The starting design was an 86-residue helical minibinder that lay with its first and third helices against the target, a DUF1858 domain-containing protein from Bacillota.

Target sequence: MDINNLTKLAELFKQYPFLKDELVKYSDKFAALNNPLAKAVVSQVNLEQVSQTSGLDVNTLIAKIKEIIAAHQA

Starting binder sequence: SYLSEEEIIRFIKKIMKFIKRRFKEAKKASKEERRRILRKLMRDVKEQFKEIKKKVDEEQREEVDEFWLFVRPLLRHEMKKVLKND

Folding the sequences together gives this model.
């Protein structure tokens, strides 16, 4: 799938079920994704918004997501 | 009795839809009205989280509080974007 700053978390987690846990392992800034209530927001937020709330640069975030996906496809 | 986890999630989904409607209204409003709409929105969302907390046990209140700490910065960021992109 095409992954850019407008890609929604729900789309990523649907296509790559392992991604949530790997992001939490990568940085504690994603710990909120383990909150059971996060299900209410993942359909509404994109990577630009995650970048803003985490403080992580959006391009760095996208690069890391692609790296995780590539590692799981190998 | 207290709300189930699924009932809490449904409540929060309704809050997210409410937020989206208010942002649509703010984008159509005059610059001064937009500011008033967004200030009221922040208060309204905070009050809705308080209402959820009244209906859940202590452990779930901590989860709701933790989730609010995630939502609040996101909401503030989106408000700043709307106020800058008149």

In binder helix 1, I8, I9 and I12 gathered around target L37, while M16 met target V41 and Q44. In helix 3, E63 and E66 hydrogen-bonded to target N35, F67 covered target L37, A38 and V41, and F70 rested against target A32 and T53. Farther along, binder L74, H77 and E78 faced target Q49, Q52 and T53. All structures and binding outcomes were computed, not measured.

The K27R/E63L/H77N variant was predicted to bind about as well as the starting design, which remained the baseline. Binder L63 kept the backbone hydrogen bond to target N35 and added packing against it. However, binder N77 only grazed target Q52, and binder E78 lost its hydrogen bond to target Q49, so gains and losses may have cancelled. Position 27 made no lasting contact.

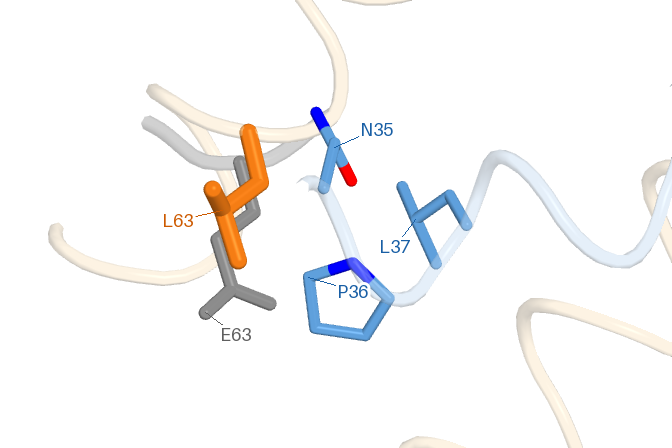
Binder edit E63L beside target N35, P36 and L37, with the old side chain gray, the new one orange and target residues blue. The close-ups each come from a single predicted structure, whose polar contacts are dashed; some don't hold up in repeat predictions, and the text doesn't count them.

The binder with E63L/F67M/E78A was a far stronger predicted hit than the baseline. Its L63 lay against target N35, P36 and L37, while M67 kept target L37 and A38 and exchanged V41 for N35. Binder A78 gave up the hydrogen bond to target Q49, but E66 gained contact with target A32 and F70 a backbone hydrogen bond to target T53. Leucine and flexible methionine plausibly fitted well around the target loop, although no single edit could be credited. This design became the baseline.

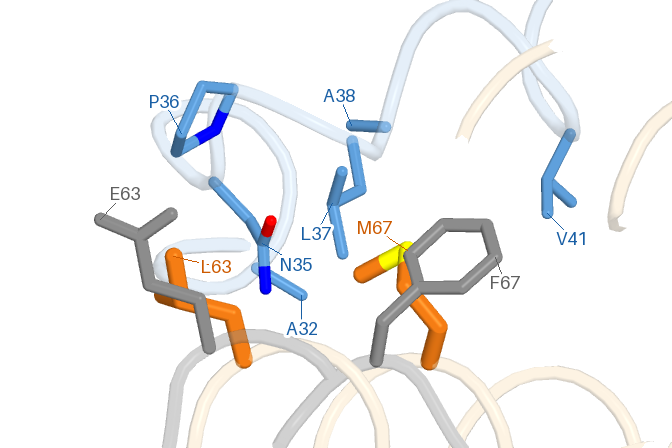
Binder edits F67M and E63L with target N35, P36, L37, A38 and V41.

K13R/E66K/K81H versus the baseline gave the predicted advantage to the baseline. Binder R13 met target A40 as lysine had, and H81 lost only marginal contacts. The clearest change was at binder position 66, where lysine, unable to accept a hydrogen bond as glutamate does, lost the bond to target N35 and the contact with target A32.

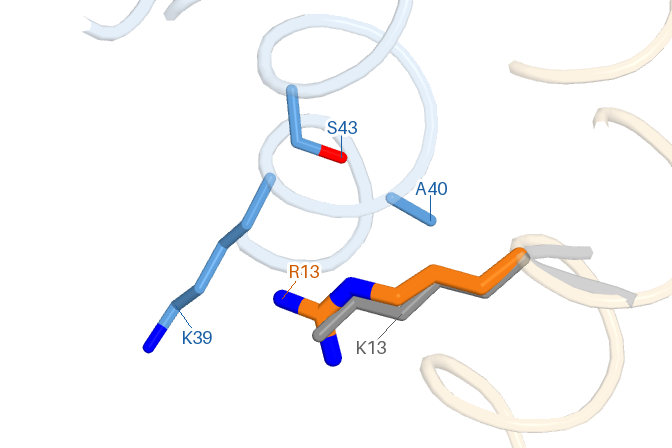
Binder edit K13R near target K39, A40 and S43.

Put simply, E5I/L63T/L74V was predicted to make the binder stick far less tightly. No reliable bound arrangement emerged, so the new contacts were unknown. Binder E5 had touched target P36, L63 the target's N35 to L37 stretch, and L74 target Q49 and T53. Shorter, branched threonine and valine may have reached less far than the leucines and suited the helix less well.

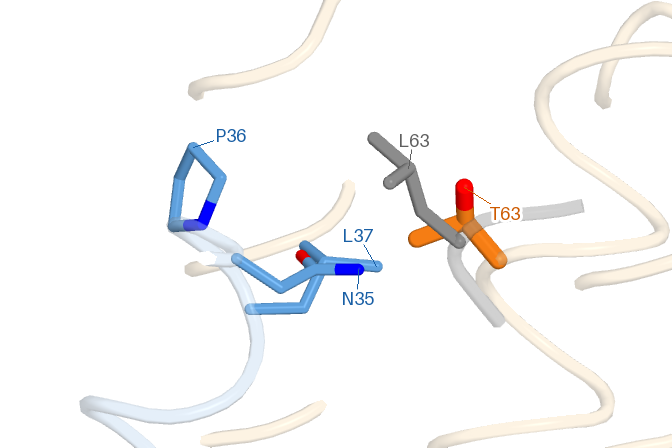
Binder edit L63T with target N35, P36 and L37.

I9L/M67L/F70T weakened predicted binding. Binder F70 had spanned target A32, V41 and T53, whereas the small T70 only brushed A32, making the missing ring a likely cause. Binder L9 also lost target A40, and L67 traded target N35 and A38 for V41. A new salt bridge joined binder K81 to target E48, but binder K20 approached the like-charged target K8.

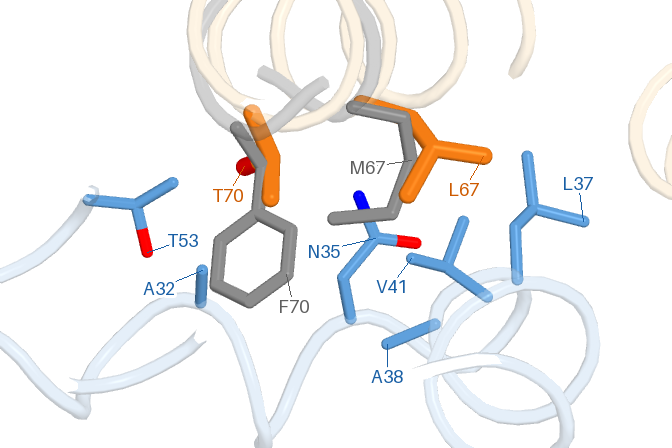
Binder edits M67L and F70T with target A32, L37, V41 and T53.

The binder bearing I12M/V64Y was expected to engage the target far less tightly than the baseline, and it could not be placed with confidence. Its I12 had sat against target L37 and A40, with V64 just within reach of L37. A longer methionine and a bulky tyrosine may have crowded this hydrophobic cluster.

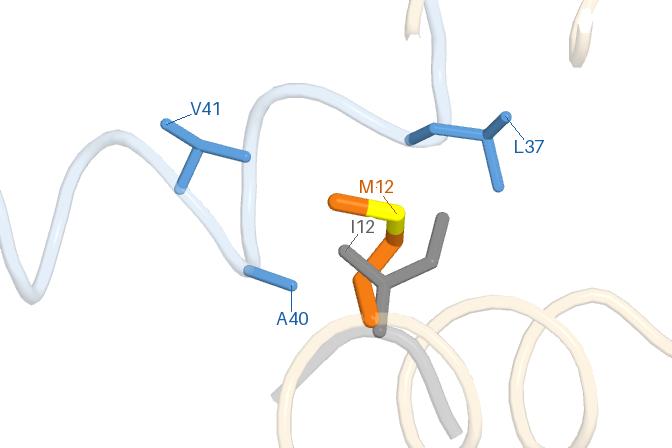
Binder edit I12M with target L37, A40 and V41.

The Q60M/L63I/M67E variant bound far worse in the prediction, even though binder M60 gained target L37 and I63 kept the leucine's contacts. Binder E67 hydrogen-bonded to the backbone of target A38, but it put a charge against nonpolar target L37, where shedding water was probably costly. Binder E66 also lost target A32, and F70 its backbone hydrogen bond to target T53.

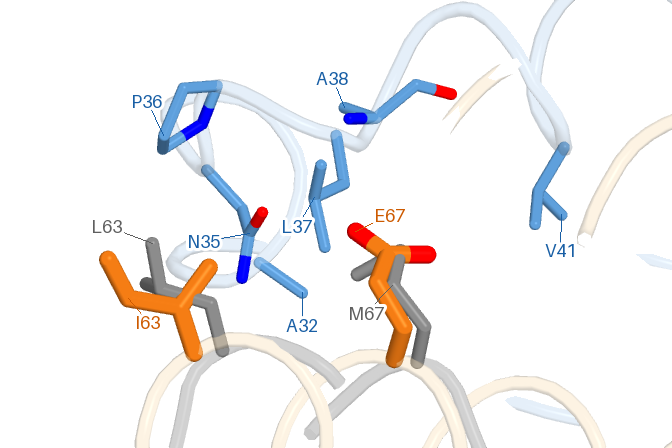
Binder edits M67E and L63I with target N35, P36, L37 and A38.

With K13E/L69Y, the binder was a stronger predicted hit and became the new baseline. Its E13 still rested on target A40, and Y69 lost the leucine's faint contact with target T53. Binder L74 gained target Q52, while F70 lost its backbone hydrogen bond to target T53. Glutamate may have suited the positive charge of nearby target K39, but no salt bridge appeared, and the contacts did not clearly explain the gain.

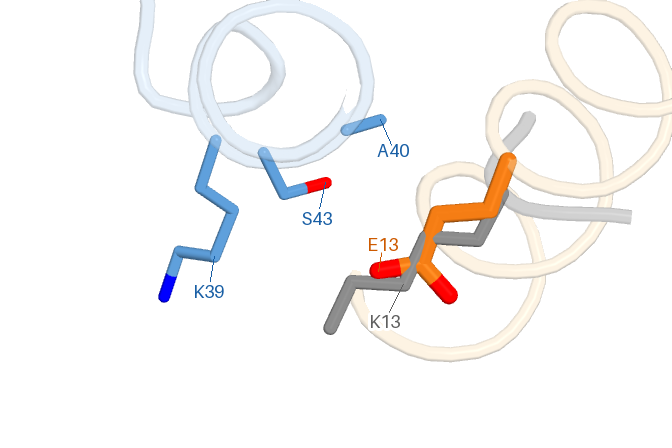
Binder edit K13E near target K39, A40 and S43.

L74M/H77N/D86N against the baseline was a predicted tie, and the edits were not kept. Binder M74 touched the same target residues as leucine, N77 added a hydrogen bond to the backbone of target Q52, and N86 stayed off the interface. Binder M67 reached target V41, F70 reached target L33, and K81 formed a salt bridge with target E48, yet these additions brought no clear benefit.

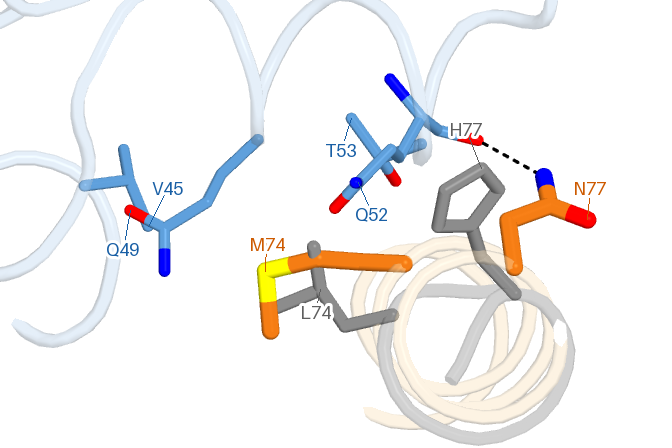
Binder edits L74M and H77N with target Q49, Q52 and T53.

In short, E5G/L63M/M67L made the modelled binder stick less tightly. Its M63 preserved the leucine's contacts, but L67 lost target A32, which M67 reached in this baseline. Binder I12, E66 and L74 also drew away from target L37, A32 and Q52, respectively. Position 5 was marginal to the interface, although glycine there may have destabilized helix 1.

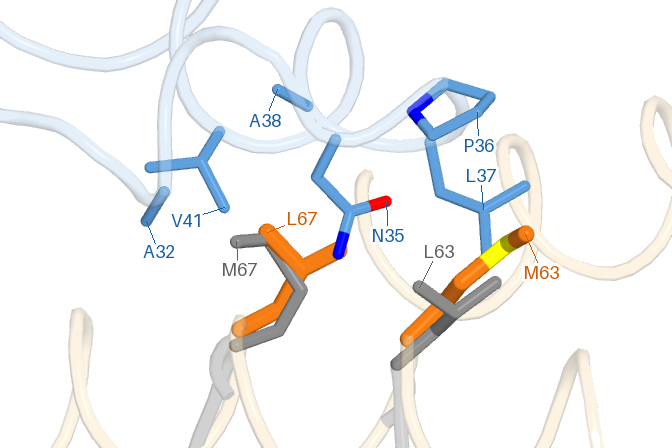
Binder edits M67L and L63M with target A32, N35, P36, L37 and A38.

I9Q/M16E greatly weakened computed binding and left no trustworthy model of the complex. Binder I9 had lain against target L37, K39 and A40, and M16 against target V41 and Q44. Polar glutamine and charged glutamate were probably poor partners for this largely nonpolar surface.

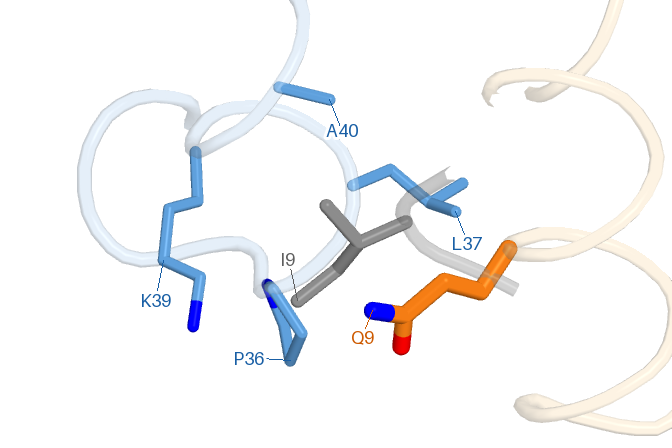
Binder edit I9Q with target P36, L37, K39 and A40.

The binder bearing I9V/E13Q/E66D was predicted to engage the target less tightly than the baseline. Its V9 and Q13 kept their predecessors' contacts, but D66 lost target A32 and the hydrogen bond to target N35. Aspartate carries the same charge on a shorter side chain, which suggested that reach mattered here. Elsewhere, binder F70 regained its backbone bond to target T53, and L74 lost target Q52.

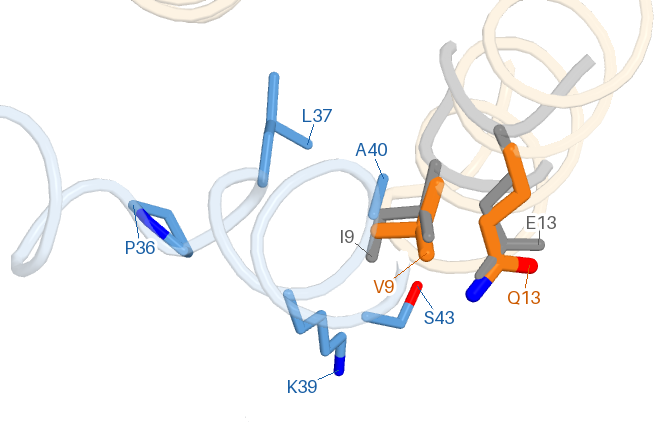
Binder edits I9V and E13Q with target L37, K39, A40 and S43.

The S1N/I37L/H77N variant was predicted to bind worse than the baseline. Binder positions 1 and 37 had no sustained contact with the target before or after. Binder N77 touched target Q52 without a hydrogen bond, and L74 slipped away from that residue. These small changes did not fully explain the decline.

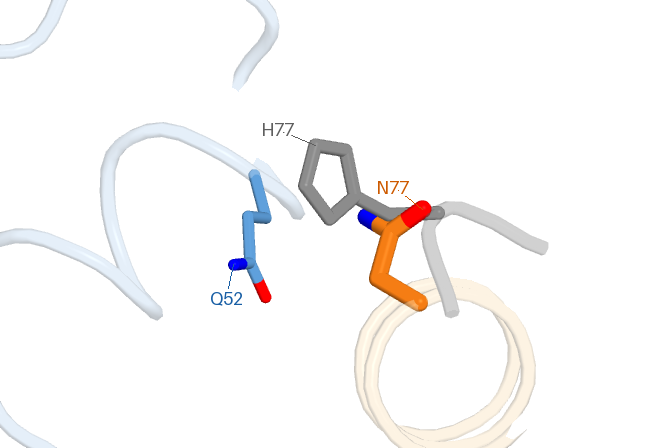
Binder edit H77N beside target Q52.

The binder with I12D/E66F/M67N was a far weaker predicted hit, and its placement on the target was uncertain. The edits put charged or polar groups at two positions that had covered target L37 and removed the carboxylate that had bonded to target N35. Any of these changes could have disrupted the interface.

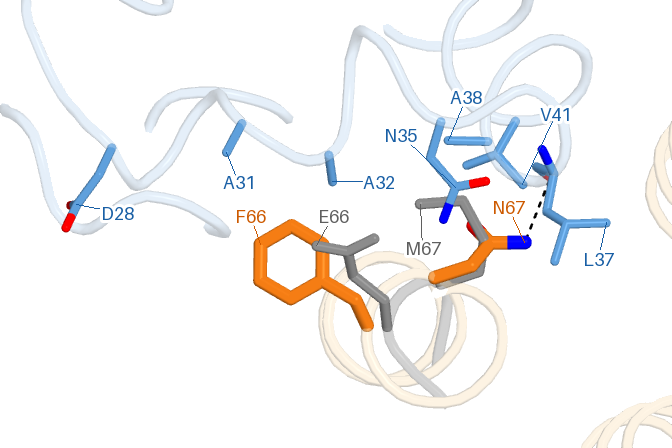
Binder edits M67N and E66F with target A32, N35, L37 and A38.

K20N/L74M/H77N versus the baseline gave the predicted advantage to the variant, and its edits were kept. Where binder K20 had made no lasting contact, N20 hydrogen-bonded to target Q49 and the backbone of target Q44. Binder M74 retained the leucine's partners, and N77 bonded to the backbone of target Q52. Binder E13 gained a hydrogen bond to target S43, while M67 and F70 reached target V41 and L33, respectively. Because L74M/H77N had only tied when paired with the noncontacting D86N, K20N was the likeliest source of the gain, perhaps because its amide can both donate and accept hydrogen bonds.

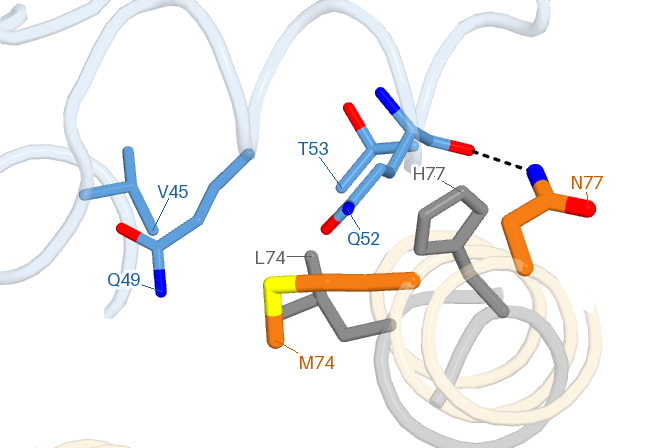
Binder edits L74M and H77N with target V45, Q49, Q52 and T53.

Put simply, E6Y/M16F was expected to make the binder stick far less tightly. Its Y6 stayed off the interface, and F16 kept target V41 and Q44 while adding V45. Binder M67 shifted from target V41 to A32, and F70 lost target L33 but gained a backbone hydrogen bond to target T53. The rigid ring may have displaced neighbouring side chains that methionine had accommodated.

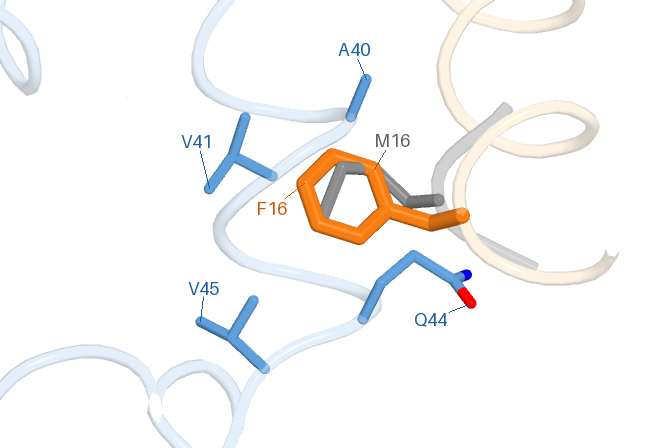
Binder edit M16F with target A40, V41, Q44 and V45.

The best design overall carried K13E/K20N/E63L/F67M/L69Y/L74M/H77N/E78A. Its interface was confidently modelled, and it was predicted to bind far better than the starting design.

Final binder sequence: SYLSEEEIIRFIEKIMKFINRRFKEAKKASKEERRRILRKLMRDVKEQFKEIKKKVDEEQRELVDEMWYFVRPMLRNAMKKVLKND

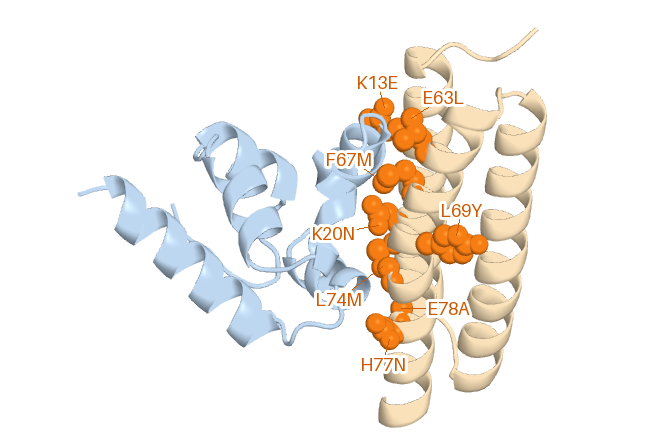
The final complex, with the target pale blue, the binder pale orange and side chains that differ from the start as orange spheres.

The predictions favored nonpolar side chains around target L37, A40 and V41, supplied by binder I8, I9, I12, M16, L63 and M67, with aromatic F70 spanning target A32 and T53. Around this core, they favored polar groups of suitable reach: binder E66 for target N35, N20 for target Q44 and Q49, and E13 for target S43 and Q44. Binder M74, N77 and K81 lined the edge near target E48 to T53, although the edits at 74 and 77 showed no clear benefit of their own.

Since edits came in groups, the features to avoid were inferred. Predicted binding fell in designs that put polar or charged residues at binder positions 9, 12, 16 or 67, added bulky rings at 16 or 64, removed the ring at 70, or replaced the glutamate at 66.